# Side-chain changes in a minibinder against ferredoxin

Target, ferredoxin (possibly a single domain of it): MYWNPLPVIADNLKGVWEERNWRNTPGPFYGATTDNCWTGRLVAPQHVMYDDDHGREFIYRQPQNPDEVRRVLDAAIDDPWEGYAADGDDYWTPTSVREWWADRGRLREWAIKLADKWSISEVHEEVEAANGALDLVAYLDNGMEAYLRGYVFWLAEGREPFVGEPLPEL

Starting design, a 72-residue minibinder: MGREFSFEEPKEFLKAIRKKFDEVIDEVREVVDNGGGDDAADELERLADRYVRVTLTFTNYMRMFIRWLRSQ

Structure prediction before any mutation:
Amino acid sequence: MYWNPLPVIADNLKGVWEERNWRNTPGPFYGATTDNCWTGRLVAPQHVMYDDDHGREFIYRQPQNPDEVRRVLDAAIDDPWEGYAADGDDYWTPTSVREWWADRGRLREWAIKLADKWSISEVHEEVEAANGALDLVAYLDNGMEAYLRGYVFWLAEGREPFVGEPLPEL
Amino acid sequence: MGREFSFEEPKEFLKAIRKKFDEVIDEVREVVDNGGGDDAADELERLADRYVRVTLTFTNYMRMFIRWLRSQ
Repeated sequence: MYWNPLPVIADNLKGVWEERNWRNTPGPFYGATTDNCWTGRLVAPQHVMYDDDHGREFIYRQPQNPDEVRRVLDAAIDDPWEGYAADGDDYWTPTSVREWWADRGRLREWAIKLADKWSISEVHEEVEAANGALDLVAYLDNGMEAYLRGYVFWLAEGREPFVGEPLPEL
Repeated sequence: MGREFSFEEPKEFLKAIRKKFDEVIDEVREVVDNGGGDDAADELERLADRYVRVTLTFTNYMRMFIRWLRSQ
């Protein structure tokens, strides 16, 4: 990372764990008390999704390189309530990640219904976000489990696995 | 399902969004005060883009609130 993100996080990410959106994929970043205002997906469409009950944002795909971190931070800066946080690693445990994953059917069903509802919406921003709901479903079905197994390993071991080292089951 | 509002919420939003506008303006001033170089132009471009997004936040919030008012 060729800029220092710590001042940006300290100044602009004031979300608290207890207020986190239940839909956030486990990882360091999460949306809590935010207001989407249809802007987070403008800068971070591969990472940010909107909910439909409180107009809040959440992270469905965690950033995995400096460019992706930059995009997520840009989305967080845009939030008028400064309701994102970057301290998820202090709270997630292997057990709580597994519990979240076990509950994924609820998230999947919500996302499918959201995509159906928003794909035919008269609100342009909802039509655009229907694509994000479909991407979330696709990620749940392919790729998210592998990511979470790696995250559980990281939480438990504090290091990257060796080549060929088995990752924990969820 | 529509977003719920109250008449008091926009007052808090106006304070929050004014702070975001002011932050961009202050950062532009800081770049200008600290002088040139290739990094300054790139930074000003990012700040201009950020200002556009803060403007969109304002207008989208107001559209959501107007929609809520019309549904009452």

The site on the target consists largely of loops, including the stretches D35 to T39 and D79 to E82, with helical residues such as L42, V43, I77 and D78 alongside. It mixes acidic side chains with nonpolar surfaces at C37, W38, P80 and W81. In the starting design, binder helix 1 lies mainly against target P80, W81 and E82, while helix 2 runs from target V43 and D78 to C37 and W38. The binder's N-terminal loop reaches target D35.

All structures here are models, and every effect on binding comes from calculation rather than experiment. Each variant carries one change and is compared with the working design, the highest-ranked sequence up to that point.

## The nonpolar surface from W81 to L42

E12->D, in binder helix 1, is predicted to be harmless. The aspartate rests against target W81, as the glutamate does. Shortening the side chain by one carbon preserves both the charge and the contact, and the working design keeps E12.

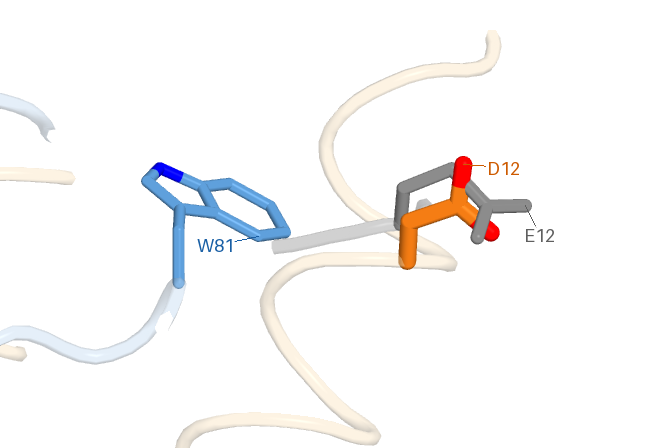
E12->D beside target W81, with the old side chain in gray, the new one in orange and the target in blue. The close-ups each come from a single predicted structure, whose polar contacts are dashed; the description keeps to bonds found in a majority of the models.

With T57->W in helix 2, predicted affinity decreases. The threonine sits against target C37 and P80. The tryptophan retains both and extends to target D35, T39, D78 and D79, and new contacts appear elsewhere, including a salt bridge from binder R50 to target D78. The larger footprint does not pay off, perhaps because a bulky ring crowds this spot and shields acidic groups from water. T57 stays.

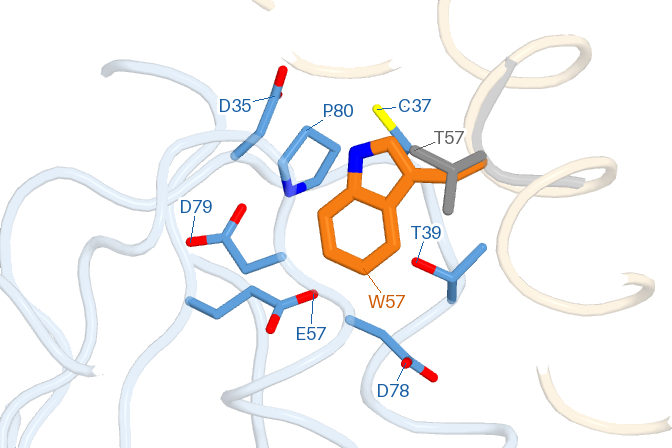
T57->W among target D35, C37, T39, D78, D79 and P80.

E12->M ranks level with the working design and is not adopted. Methionine takes over the glutamate's contact with target W81. Since removing the charge makes no evident difference, that contact probably does not depend on an acidic group.

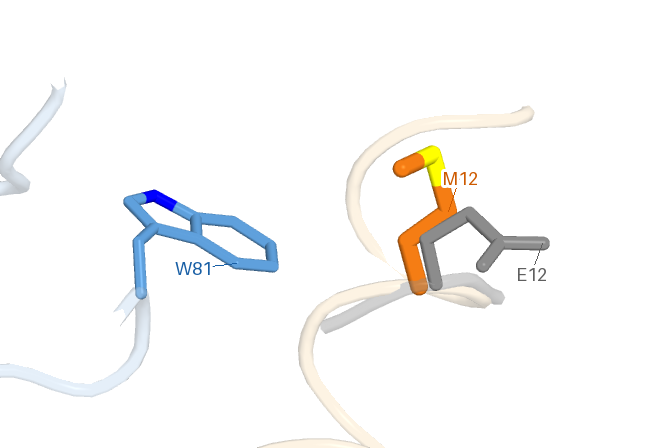
E12->M next to target W81.

L56->F, in helix 2, leaves predicted affinity essentially unchanged. The leucine only grazes target T39 and L42, whereas the phenylalanine settles against L42. A ring is a reasonable partner for a leucine, but the firmer contact brings no clear benefit, and the binder retains L56.

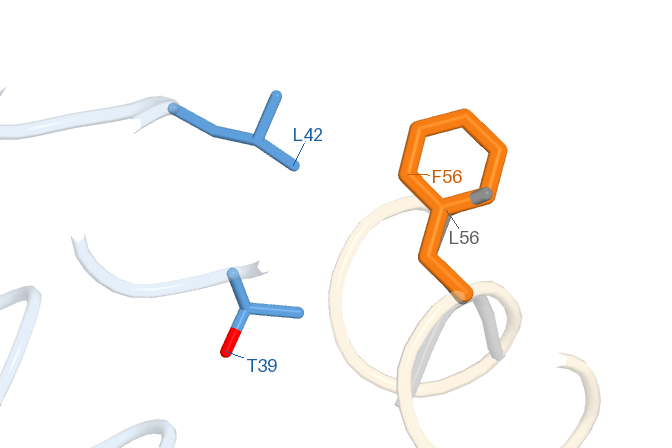
L56->F with target T39 and L42.

## Along the two binder helices

K20->Y, in helix 1, is predicted to impair binding. The lysine lies against target E82, forms a salt bridge with it and donates a hydrogen bond to the backbone of target I77. Tyrosine keeps that hydrogen bond, adds one to the D79 backbone and spreads over target I77 to P80, but gives up E82. Binder A16 also loses touch with target W81. On this acidic surface, the lost charge pair plausibly outweighs the added packing, so K20 remains.

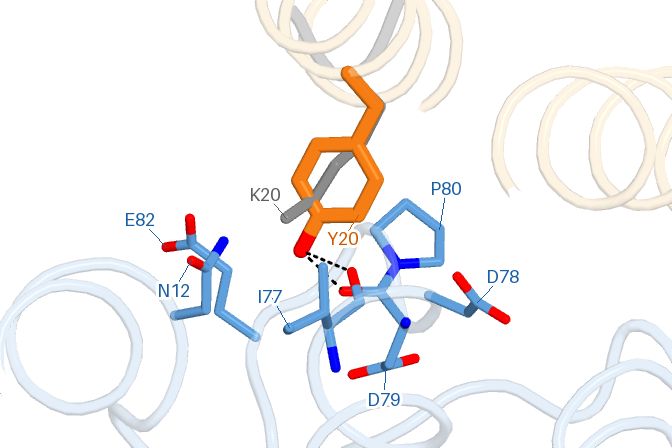
K20->Y near target I77, D78, D79, P80 and E82.

M62->V has no appreciable effect on the ranking. Neither side chain at this helix 2 position makes a persistent contact with the target, which is consistent with the neutral result. The working design is unaltered.

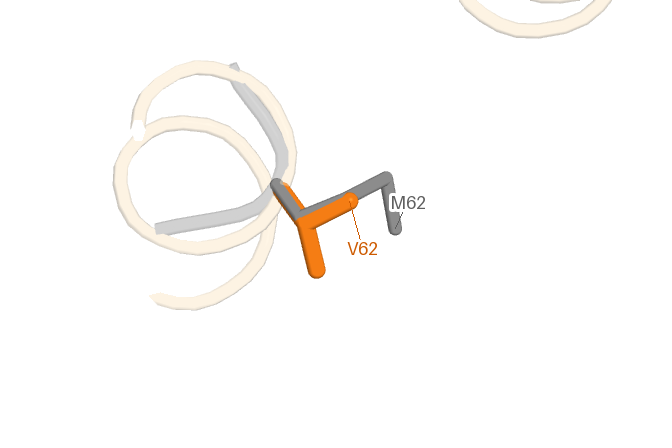
M62->V, with no target residue near enough to be drawn.

Y61->R, also in helix 2, ranks worse and is discarded. The tyrosine lies against target C37. Arginine holds that contact and adds a salt bridge to target D35, while binder E9 is no longer near that like-charged residue. These contacts look favorable and do not explain the outcome. One possibility is that a flat ring covers C37 better than a flexible, charged chain does.

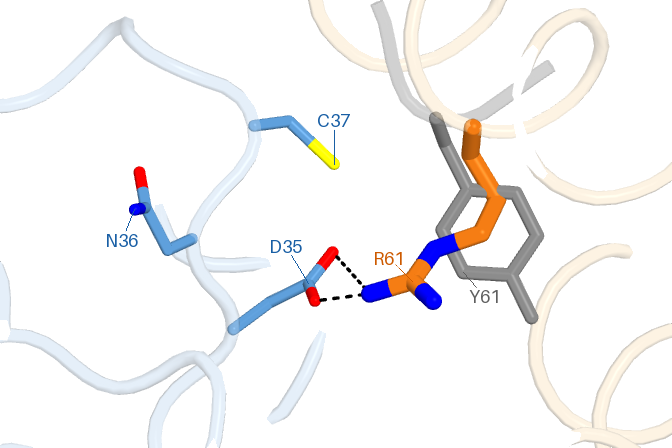
Y61->R beside target D35, N36 and C37.

The neighboring change N60->I is predicted to diminish binding. Both side chains contact target C37 and W38, but only the asparagine can hydrogen-bond to the C37 backbone. Loops often expose backbone groups that need a polar partner, and covering one with hydrocarbon is the likely cost here. N60 is kept.

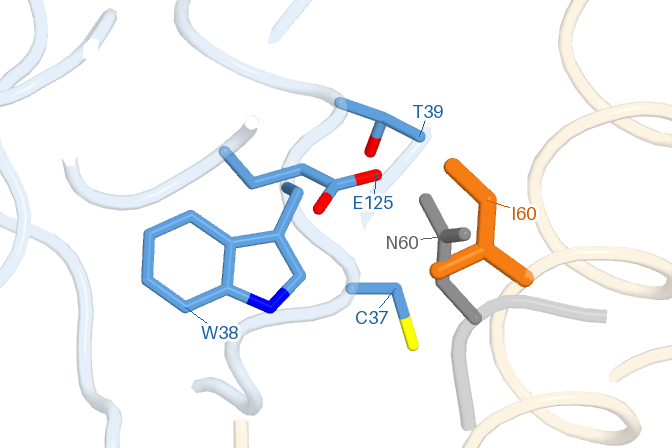
N60->I with target C37, W38, T39 and E125.

Predicted affinity holds steady with R67->K, farther along helix 2. The arginine only brushes target V123, and the lysine has no lasting partner. Binder R53 picks up a contact with target L42, without evident benefit. Position 67 appears peripheral, and the change is not carried forward.

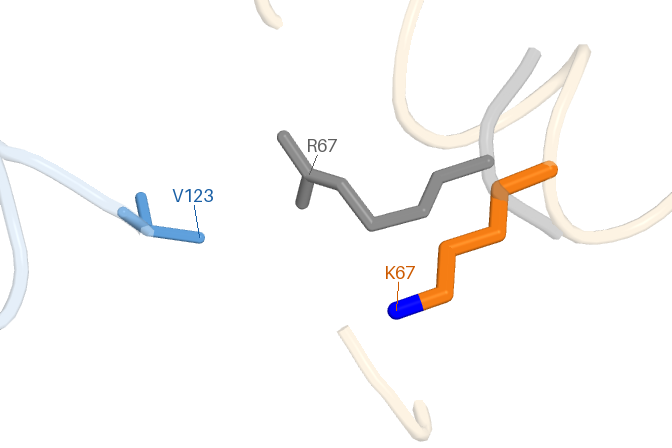
R67->K near target V123.

## The acidic stretch from D74 to E82

R53->P ranks far worse. The arginine, in helix 2, lies against target V43 and D78 and forms a salt bridge with D78. With proline, no reliable model of the complex emerges, so its contacts cannot be described. Proline removes the positive charge and also tends to break helices, and this variant cannot separate the two effects. R53 stays.

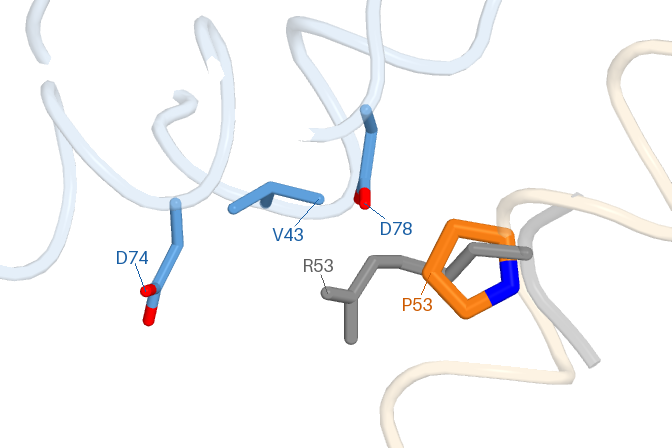
R53->P with target V43, D74 and D78.

K20->E is predicted to be harmful and is rejected. The lysine's salt bridge to target E82 and its hydrogen bond to the I77 backbone both disappear, leaving the glutamate in contact with target P80 alone. The change also brings negative charge to an acidic region. Tyrosine and glutamate both forfeit the E82 pairing, which suggests that position 20 needs its positive charge.

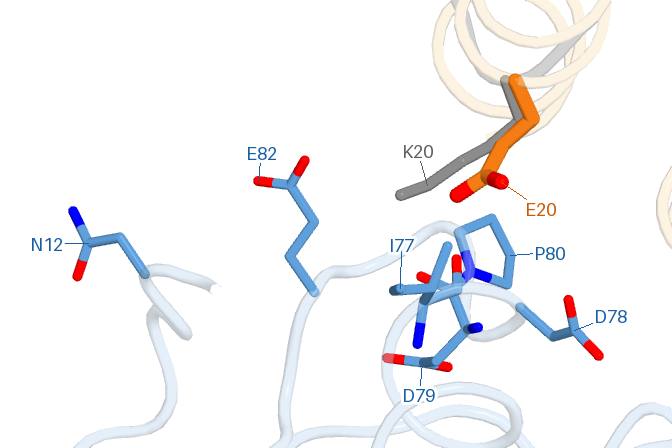
K20->E near target I77, D78, D79, P80 and E82.

K19->F, one residue earlier in helix 1, is predicted to be neutral. This lysine also pairs with target E82, but it sits near the positive charge of target K14. Phenylalanine makes only glancing contact with E82, so an attraction and a repulsion vanish together and may roughly cancel. The working design keeps K19.

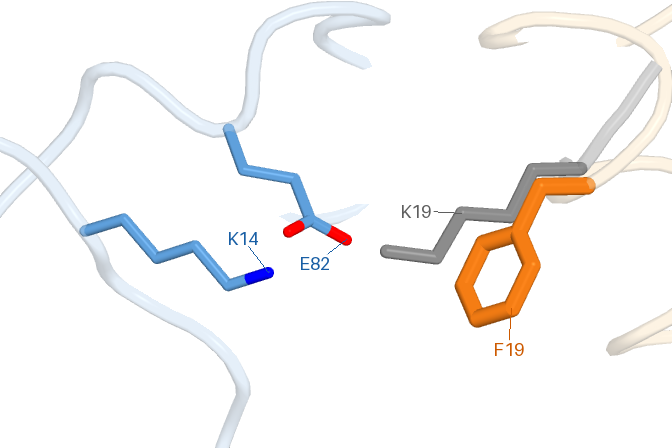
K19->F with target K14 and E82.

R46->Y, in helix 2, is predicted to boost binding. The arginine has no stable contact with the target. The tyrosine leans against target D74 and forms hydrogen bonds with D74 and R70. Its hydroxyl can both donate and accept, and the rigid ring may hold it in place better than a flexible arginine holds its own tip. The interface extends along this target helix, and Y46 enters the working design.

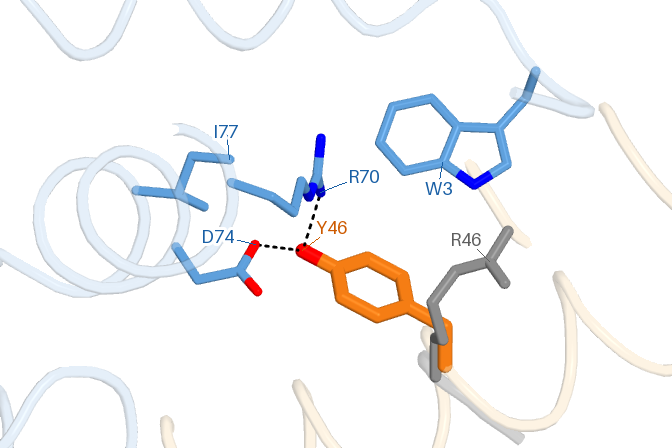
R46->Y with target W3, R70, D74 and I77.

## Helix 1 and the N-terminal loop

On the design carrying Y46, F13->W is predicted to improve binding. The phenylalanine, in helix 1, sits against target P80 and W81. Tryptophan preserves those contacts, reaches target C37 and hydrogen-bonds to target D35. The indole seems well matched to this spot, with a broad face for the nonpolar residues and an NH for the carboxylate.

Elsewhere, binder R3 gains a hydrogen bond to the backbone of target N36 and binder T57 gains one to target T39, while binder E12 largely slips off W81. The predicted gain may owe something to these shifts as well. The working design now carries both Y46 and W13.

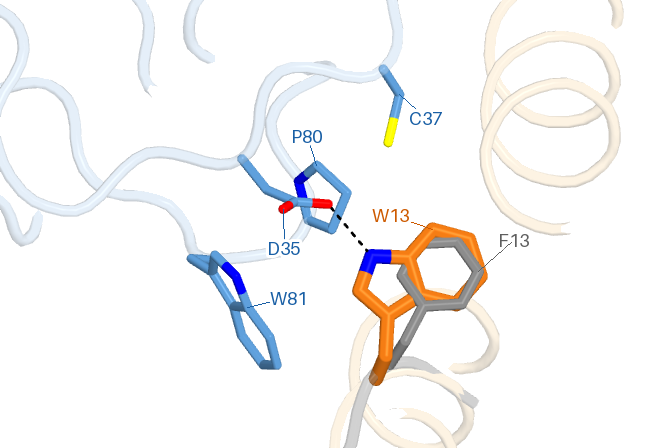
F13->W among target D35, C37, P80 and W81.

Predicted affinity decreases with A16->V, a turn farther along helix 1. Valine touches the same target residues as alanine, P80 and W81, but the hydrogen bond between binder T57 and target T39 is lost. The branched side chain may be too large for a close fit and may nudge the binder out of position. A16 is retained.

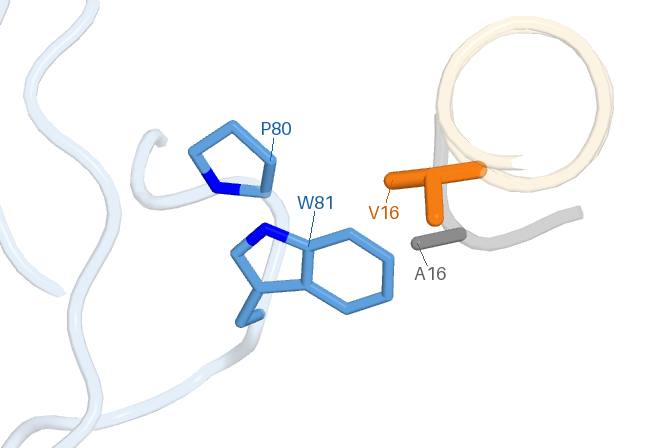
A16->V against target P80 and W81.

R3->S, in the binder's N-terminal loop, is predicted to impair binding. The arginine forms a salt bridge with target D35 and a hydrogen bond to the N36 backbone, whereas the short, neutral serine engages nothing consistently. Binder E9 is no longer near D35, but any relief from that repulsion appears insufficient to cover the loss. R3 remains.

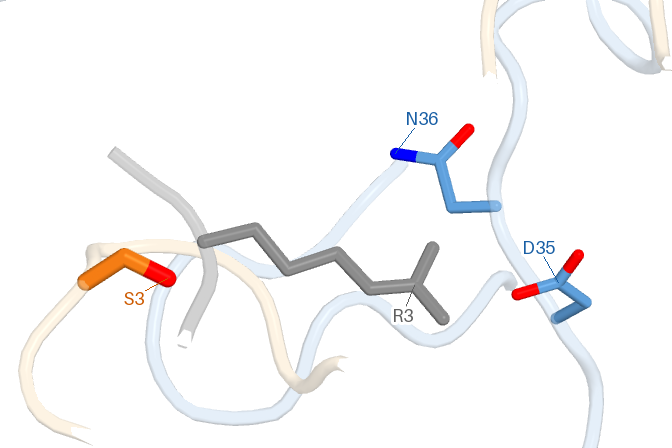
R3->S with target D35 and N36.

E12->R ranks alongside the working design and is not taken up. With W13 in place, the glutamate only skims target W81, and arginine restores a fuller contact. Even a reversal of charge leaves the prediction much the same, which suggests that this contact contributes little.

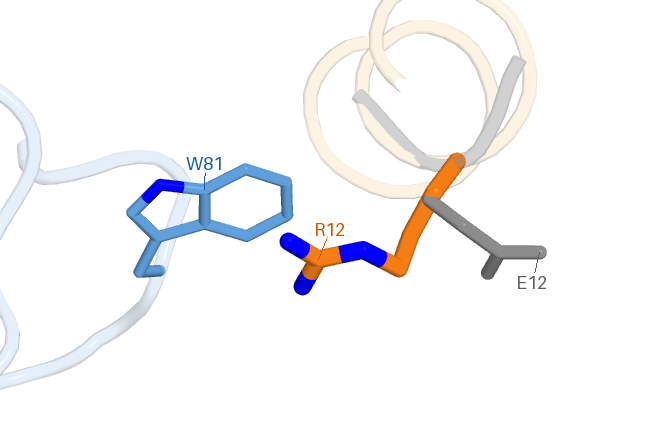
E12->R beside target W81.

E12->Y ranks worse, so E12 stays. The tyrosine finds no consistent partner, not even the glutamate's marginal contact with target W81. Elsewhere, binder M64 loses its contact with target W38 and binder Y46 gains one with target W3. Local contacts do not readily explain the result. The rigid ring may shift the binder in a way that aspartate, methionine and arginine do not.

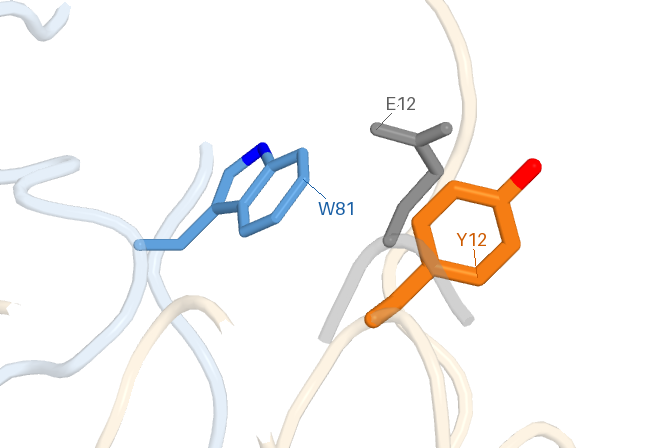
E12->Y near target W81.

## The resulting interface

The best design overall combines R46->Y and F13->W. It ranks far better than the starting design, and its interface is modelled with confidence. In this model, binder Y46 keeps its hydrogen bond to target D74, although the one to R70 is no longer evident.

Final design: MGREFSFEEPKEWLKAIRKKFDEVIDEVREVVDNGGGDDAADELEYLADRYVRVTLTFTNYMRMFIRWLRSQ

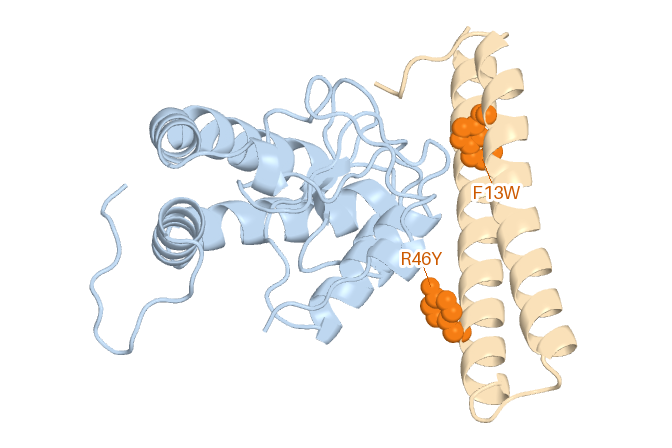
The final complex, with the target in pale blue, the binder in pale orange and the side chains that differ from the start as orange spheres.

## What the predictions favor at this site

The predictions favor a binder that covers target C37, P80 and W81 while offering polar partners to the surrounding acids and loop backbone. Tryptophan at binder position 13 does both, joining that nonpolar surface to target D35. Tyrosine at 46 extends the interface to target D74, and tyrosine is preferred to arginine at 61, against target C37. Position 60 favors a side chain such as asparagine that can hydrogen-bond to the C37 backbone.

Positive charge is favored at binder position 3, facing target D35, and at 20, facing target E82. R53, paired with target D78, is also best left in place, although proline is the only alternative examined. Binder positions 16 and 57, both against target P80, appear to need small side chains such as alanine and threonine. Positions 19, 56, 62 and 67 tolerate the changes tried, and position 12 accepts acidic, basic or flexible nonpolar residues.

The changes to avoid are added bulk at 16 or 57, loss of the positive charge at 3 or 20, a purely nonpolar residue at 60, tyrosine at 12 and proline at 53. Extra contacts or a new salt bridge do not by themselves raise predicted affinity. The favored changes both add an aromatic ring system bearing a polar group that meets a target aspartate.